Engineer: The target is the probable nuclear hormone receptor HR3, possibly just one domain of it: MTQIEIIPCKVCGDKSSGVHYGVITCEGCKGFFRRSQSSVVNYQCPRNKQCVVDRVNRNRCQYCRLQKCLKLGMSRDGE

The starting design is a 69-residue minibinder: SREAMILIAQLRQNRDNLREARARLAAARAAGGGGSQQQQQVQEDDADDIESIEEGIRDRERRLRALLQ

Structure prediction before any mutation:
Amino acid sequence: MTQIEIIPCKVCGDKSSGVHYGVITCEGCKGFFRRSQSSVVNYQCPRNKQCVVDRVNRNRCQYCRLQKCLKLGMSRDGE
Amino acid sequence: SREAMILIAQLRQNRDNLREARARLAAARAAGGGGSQQQQQVQEDDADDIESIEEGIRDRERRLRALLQ
């Protein structure tokens, strides 16, 4: 019963807050995606575009965080 | 009610998440302050994530208050 509302964020594995932009995410990834879509952004990966995106590392690379959001299907059409 | 119990559980998780996020940012700032541009960007992103969590908490508190009145 109670565990249905507490599904981990598909992007980073943090505690989720619901479906946002079509994907189950935490508040952090929800806000990040909104910011990335509300302005022109040119995120660049400082490494090999394969950075780990999890709760403790999600802000080490904006490029890889956004790419994971997009790969999982986040879009304004899902909001 | 079931809706209120769900909101209470979600708020506990959000507050724990907020506490952890604030601790990480505070530790990063104490360890080096304004290091490289990359480090500053990470700290700014952490602060933005914290703001998003705070907004989610305020929204849930408002909804819970409405259910309990």
């Amino acid at each position: 019963m109670t565990q249905i509302e507490i599904i981990p964020c598909k992007v980073c594995g943090d505690k989720s807050s619901g479906v946002h932009y079509g994907v189950i995410t935490c508040e952090g990834c929800k806000g990040f995606f909104r910011r990335s879509q509300s302005s022109v952004v040119n995120y660049q990966c400082p490494r090999n575009k394969q950075c780990v995106v999890d709760r403790v590392n999600r802000n080490r690379c904006q490029y890889c965080r956004l790419q994971k959001c997009l790969k999982l299907g986040m879009s304004r059409d899902g909001e | 009610s079931r809706e209120a119990m769900i909101l209470i559980a979600q708020l506990r998780q959000n507050r724990d998440n907020l506490r952890e996020a604030r601790a990480r940012l505070a530790a990063a700032r104490a360890a080096g302050g304004g290091g490289s541009q990359q480090q500053q960007q990470v700290q700014e992103d952490d602060a933005d994530d914290i703001e998003s969590i705070e907004e989610g908490i305020r929204d849930r508190e408002r909804r819970l208050r409405a259910l309990l009145q």

What is the site like?

Analyst: It is rich in arginine, including the target's Arg35, Arg58 and Arg65, alongside Glu27 and Asn59. The binder meets it mainly through its second helix. All structures and binding effects here are computed estimates that experiments would have to confirm.

Engineer: What happens with p.Gln13Glu and p.Gln41Leu, one in each binder helix?

Analyst: Predicted affinity decreases. Gln13 has no steady contact and Gln41 only grazes target Gln62, so the old contacts don't explain it. The variant cannot be placed reliably, and the start remains the current lead.

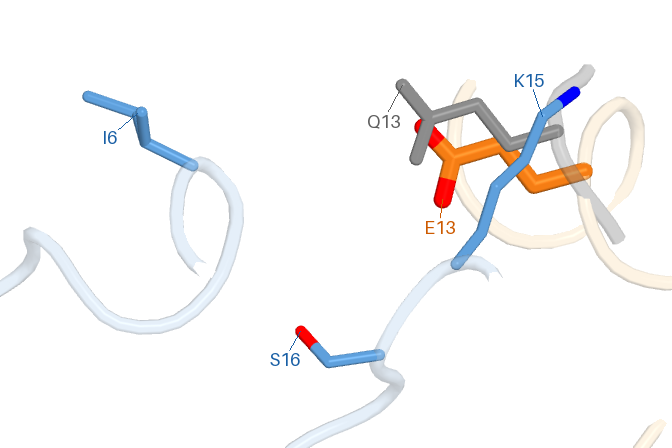
Position of p.Gln13Glu, with the old side chain gray, the new one orange, and target Ile6, Lys15 and Ser16 blue. These views use one predicted model apiece and draw its polar contacts as dashes; the description keeps to bonds found in a majority of the models.

Engineer: And p.Arg24Lys with p.Asp46Ala?

Analyst: That design is inferior by the score, with an uncertain binding position. In the first helix, lysine keeps the positive charge that Arg24 holds near target Arg55 and Arg58. In the second, alanine cannot make Asp46's hydrogen bond to target Asn59, which may be the cost.

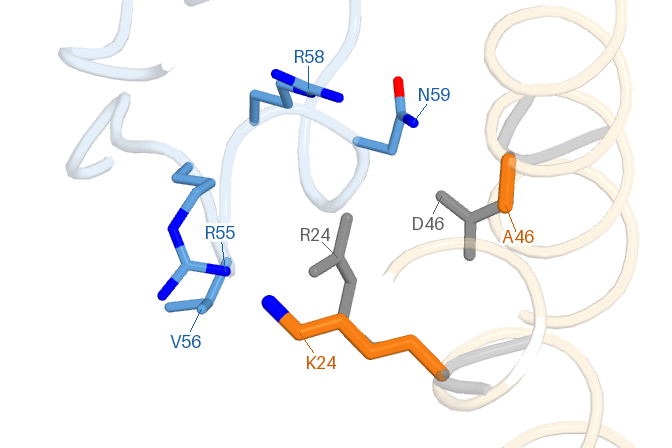
Changes p.Arg24Lys and p.Asp46Ala, overlaid on the earlier pose, with target Arg55, Val56, Arg58 and Asn59.

Engineer: How about p.Arg24Met with p.Gln38Glu?

Analyst: Predicted affinity increases, making this the current lead. Neutral Met24 rests against target Arg55 without charge repulsion. In the second helix, Gln38 only brushes target Arg60, whereas Glu38 forms salt bridges with target Arg47 and Arg60. Both changes plausibly suit a positive surface, and their effects can't be separated.

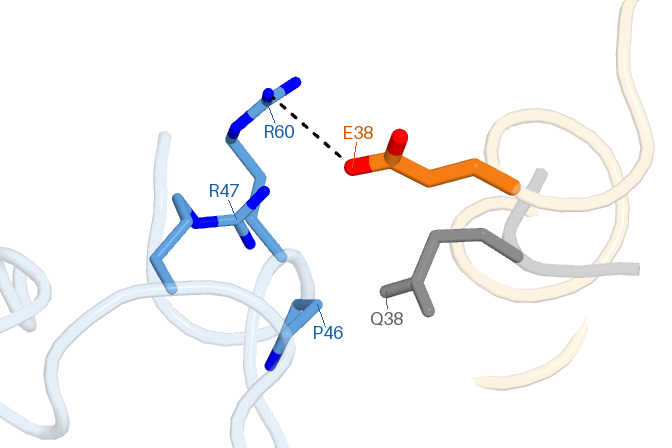
Change p.Gln38Glu with target Pro46, Arg47 and Arg60.

Engineer: What about p.Glu38Asp and p.Arg60Glu, both in the second helix?

Analyst: The design is far inferior by the score and has no dependable placement. Binder Arg60 pairs with target Glu27 and hydrogen-bonds to the backbone of target Ser17, so glutamate there would probably face repulsion. The shorter Asp38 might also fall short of Glu38's arginine partners.

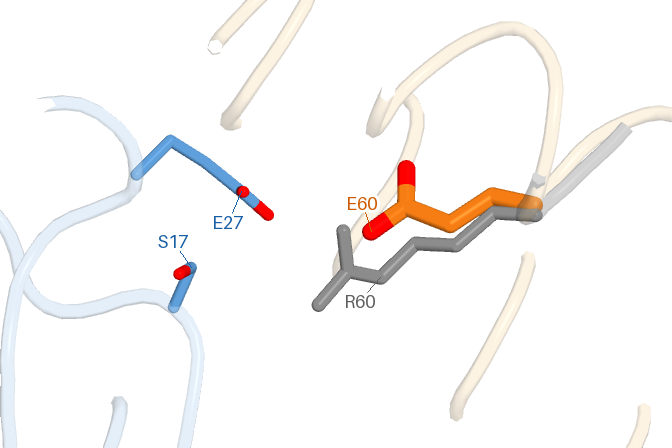
Change p.Arg60Glu, overlaid on the earlier pose, with target Ser17 and Glu27.

Engineer: What does p.Asp49Tyr do, midway along that helix?

Analyst: Predicted affinity decreases sharply. Asp49 lies against target Gly28, forms salt bridges with target Arg35, Arg58 and Arg65, and hydrogen-bonds to target Asn59. A bulky, neutral ring probably neither fits there nor balances those charges, and no convincing complex emerges.

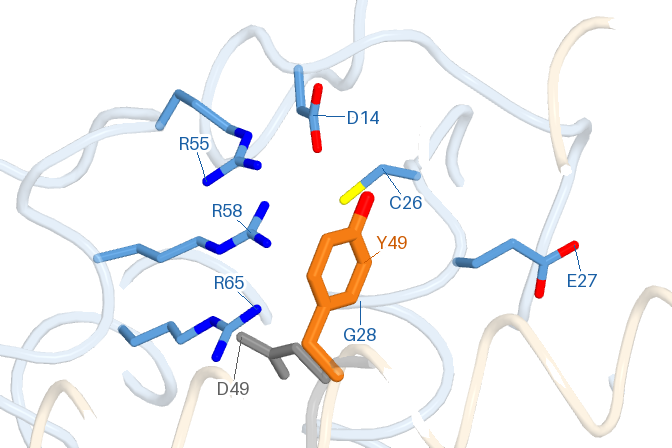
Change p.Asp49Tyr, overlaid on the earlier pose, with target residues including Gly28, Arg58 and Arg65.

Engineer: And next door, p.Asp48Leu?

Analyst: This design is far superior by the score and becomes the current lead. Both side chains lean on target Arg35. Leucine may better match the hydrocarbon stretch of that arginine, and it also favors a helix more than aspartate does.

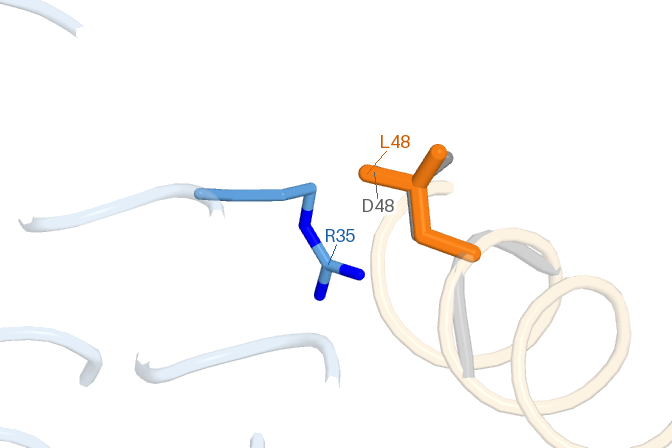
Change p.Asp48Leu with target Arg35.

Engineer: One turn along, how does p.Ser52Pro fare?

Analyst: There is a large decrease in predicted affinity, and the binding position is unresolved. Ser52 touches target Glu27 and hydrogen-bonds to target Arg35. Proline lacks the hydroxyl and the backbone amide hydrogen, so it likely loses that bond and distorts the helix.

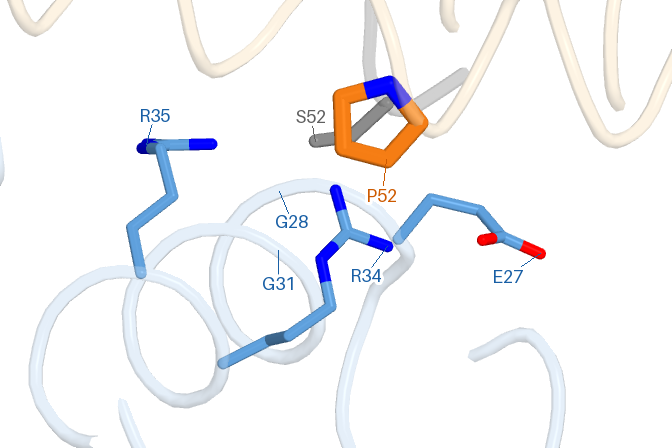
Change p.Ser52Pro with target residues including Glu27, Gly31 and Arg35.

Engineer: What follows from p.Glu20Asp in the first helix and p.Gly56Asn in the second?

Analyst: By the score, the pair is far inferior. Asp20 loses Glu20's faint contact with target Lys15. Where Gly56 hardly reaches target Glu27, Asn56 presses against it and forms a hydrogen bond, while binder Arg60 loses its salt bridge to that glutamate. The new bond may displace a more valuable one.

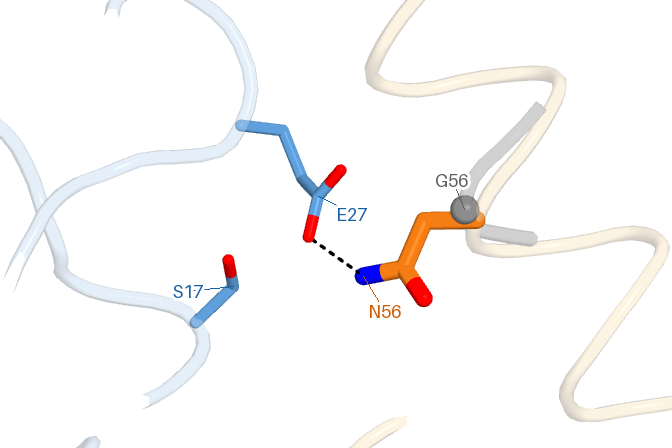
Change p.Gly56Asn with target Ser17 and Glu27.

Engineer: What about p.Ser52Asp?

Analyst: Predicted affinity decreases greatly. Aspartate trades serine's contacts for salt bridges with target Arg34 and Arg35, but binder Glu55 loses its own bridge to Arg34. The added acid may compete for arginines that already have partners, while being costly to strip of water.

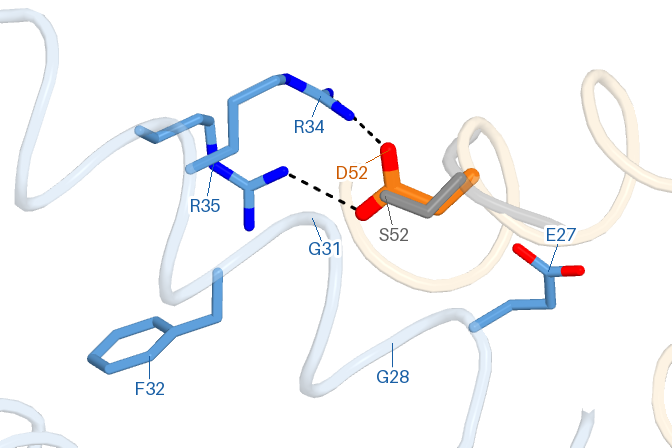
Change p.Ser52Asp with target residues including Glu27, Arg34 and Arg35.

Engineer: And p.Glu38Gln together with p.Glu55Gln?

Analyst: That design is far inferior by the score. These second-helix glutamates form salt bridges with target Arg47 and Arg34, respectively. Gln38 merely skims Arg47, and Gln55 holds no lasting contact. Size hardly alters, so lost charge is the likely cause, though each position's share is unknown.

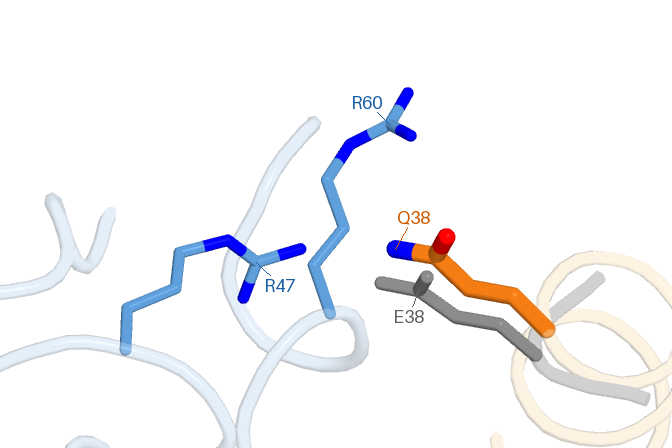
Change p.Glu38Gln with target Arg47 and Arg60.

Engineer: How do p.Met24Arg and p.Asp45Gln do?

Analyst: Predicted affinity increases, and both enter the current lead. Arg24 lies against target Arg55 despite their like charges, where Met24 by now makes only glancing contact. In the second helix, Gln45 keeps aspartate's packing against target Asn59 and hydrogen bond to target Gln62. Elsewhere, binder Asn17 and Ile53 gain contact with target Lys15 and Glu27, respectively. Glutamine's greater helix preference may help, but neither change is isolated.

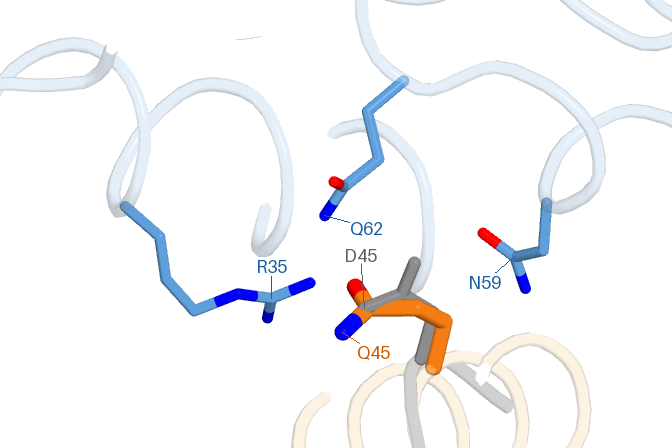
Change p.Asp45Gln with target Arg35, Asn59 and Gln62.

Engineer: What about p.Gln10Trp, in the first helix, with p.Ser52His?

Analyst: The result is inferior by the score. Gln10 only grazes target Met1 and Glu5, while Trp10 covers target Ile4, Ser17 and Gly18. His52 keeps the hydrogen bond to target Arg35 but sits against target Gly31 instead of Glu27. Binder Ala9, Gln13 and Asp16 gain contacts, and binder Val42 loses target Arg60. The larger side chains may shift the fit unfavorably despite the added packing.

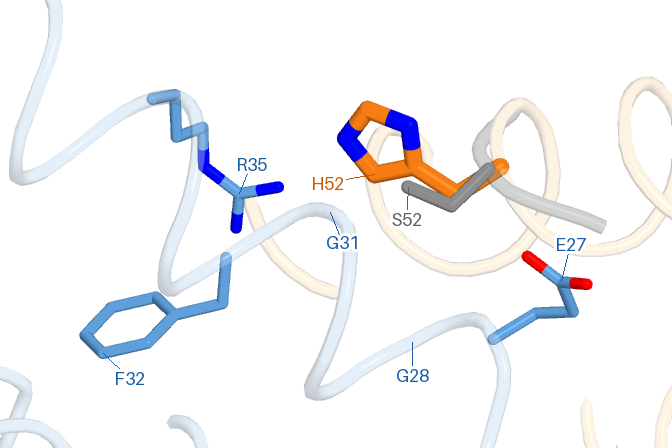
Change p.Ser52His with target residues including Glu27, Gly31 and Arg35.

Engineer: What happens with p.Asp49Ser?

Analyst: Predicted affinity decreases steeply, with no trustworthy placement. Serine cannot replace the salt bridges to target Arg35, Arg58 and Arg65. Since small serine and large tyrosine both fare badly, the missing negative charge is a likelier explanation than bulk alone.

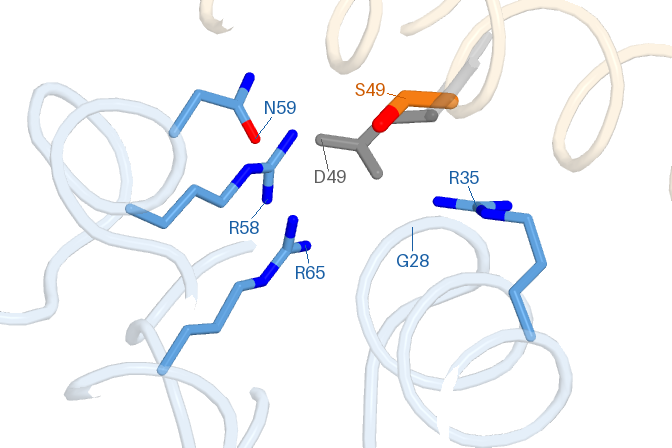
Change p.Asp49Ser with target Gly28, Arg35, Arg58, Asn59 and Arg65.

Engineer: And p.Leu48Phe with p.Arg63Gln, both in the second helix?

Analyst: By the score, this is inferior to the current lead. Phe48 meets target Arg35 as leucine does, and neither residue at 63 has a steady target contact. Binder Val42 loses its contact with target Arg60. The rigid ring may fit less well, but an indirect effect of Gln63 is also possible.

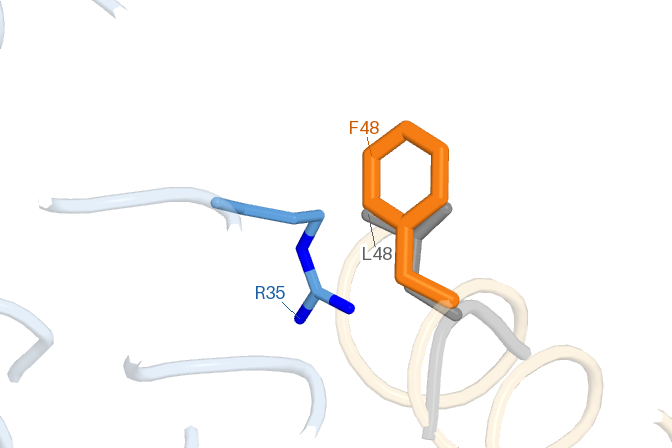
Change p.Leu48Phe with target Arg35.

Engineer: What does p.Gln13Asn do?

Analyst: It increases predicted affinity and joins the current lead. Gln13 scarcely reaches target Glu5 and Ser16, whereas Asn13 hydrogen-bonds to both their backbones and nestles against target Lys15. Binder Ala9 and Gln10 also engage target Glu5. The shorter amide seems to seat this end of the first helix better. That apparently outweighs losing binder Glu20's salt bridge to target Lys15, and the packing of binder Arg24 and Ile53 against target Arg55 and Glu27.

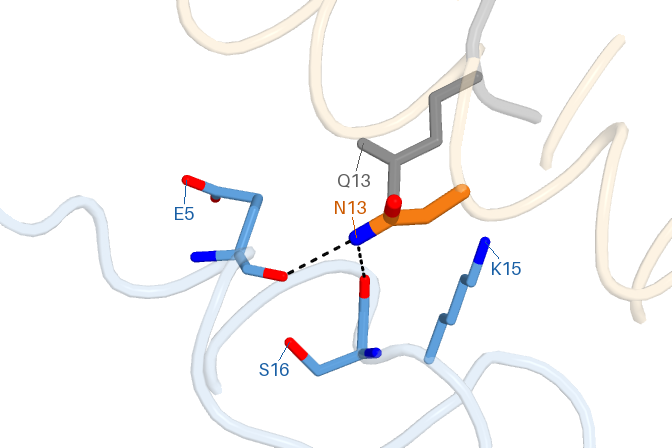
Change p.Gln13Asn with target Glu5, Lys15 and Ser16.

Engineer: How about p.Val42Gln, in the second helix?

Analyst: Predicted affinity is essentially unchanged, so the current lead keeps valine. Both side chains touch target Asn59, and glutamine also reaches target Arg60 without evident benefit.

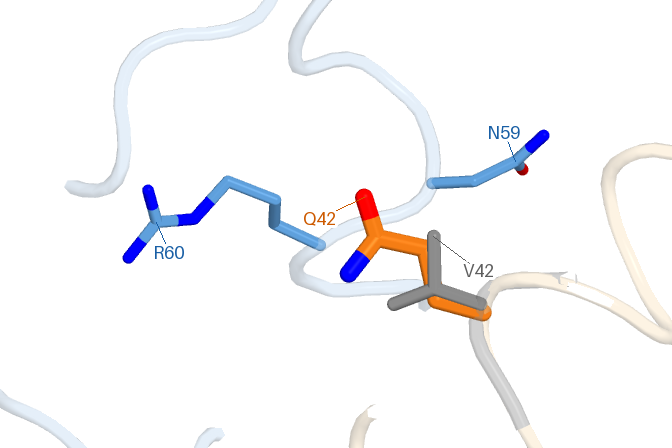
Change p.Val42Gln with target Asn59 and Arg60.

Engineer: Which design ranks highest overall?

Analyst: The one carrying p.Gln13Asn, p.Gln38Glu, p.Asp45Gln and p.Asp48Leu, with position 24 back at arginine. It is far superior to the start by the score, and its interface is confidently predicted. Its sequence is: SREAMILIAQLRNNRDNLREARARLAAARAAGGGGSQEQQQVQEQDALDIESIEEGIRDRERRLRALLQ

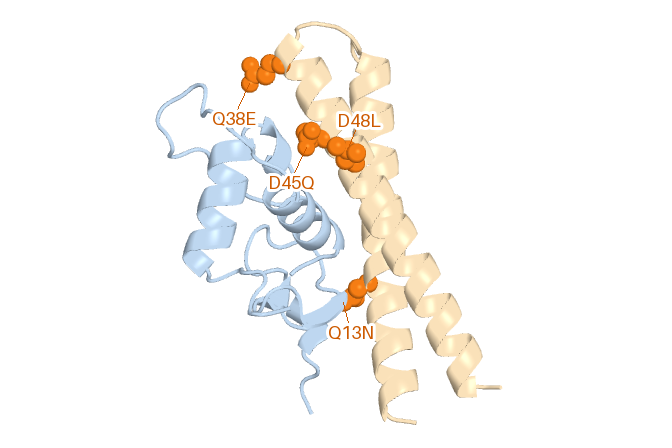
The whole final complex, with the target pale blue, the binder pale orange, and side chains that differ from the start as orange spheres.

Engineer: So what does this target want from a binder?

Analyst: The predictions favor a second helix with precisely placed charges. Binder Asp49 sits among target Arg35, Arg58 and Arg65. Binder Glu38, Glu55 and Arg60 pair with target Arg47, Arg34 and Glu27, respectively, though their support comes from paired changes. Beside target Arg35, the predictions favor hydrophobic Leu48 and small, neutral Ser52, while polar Gln45 and Asp46 hydrogen-bond to target Gln62 and Asn59. On the first helix, they favor a short amide, Asn13, that reaches the target's backbone.

They disfavor removing the charge at binder position 49 and putting proline or aspartate at 52. Less certainly, they disfavor reversing binder Arg60's charge or crowding its partner from position 56. Even on this arginine-rich surface, an extra acid or contact seems to help only when it suits the interactions around it.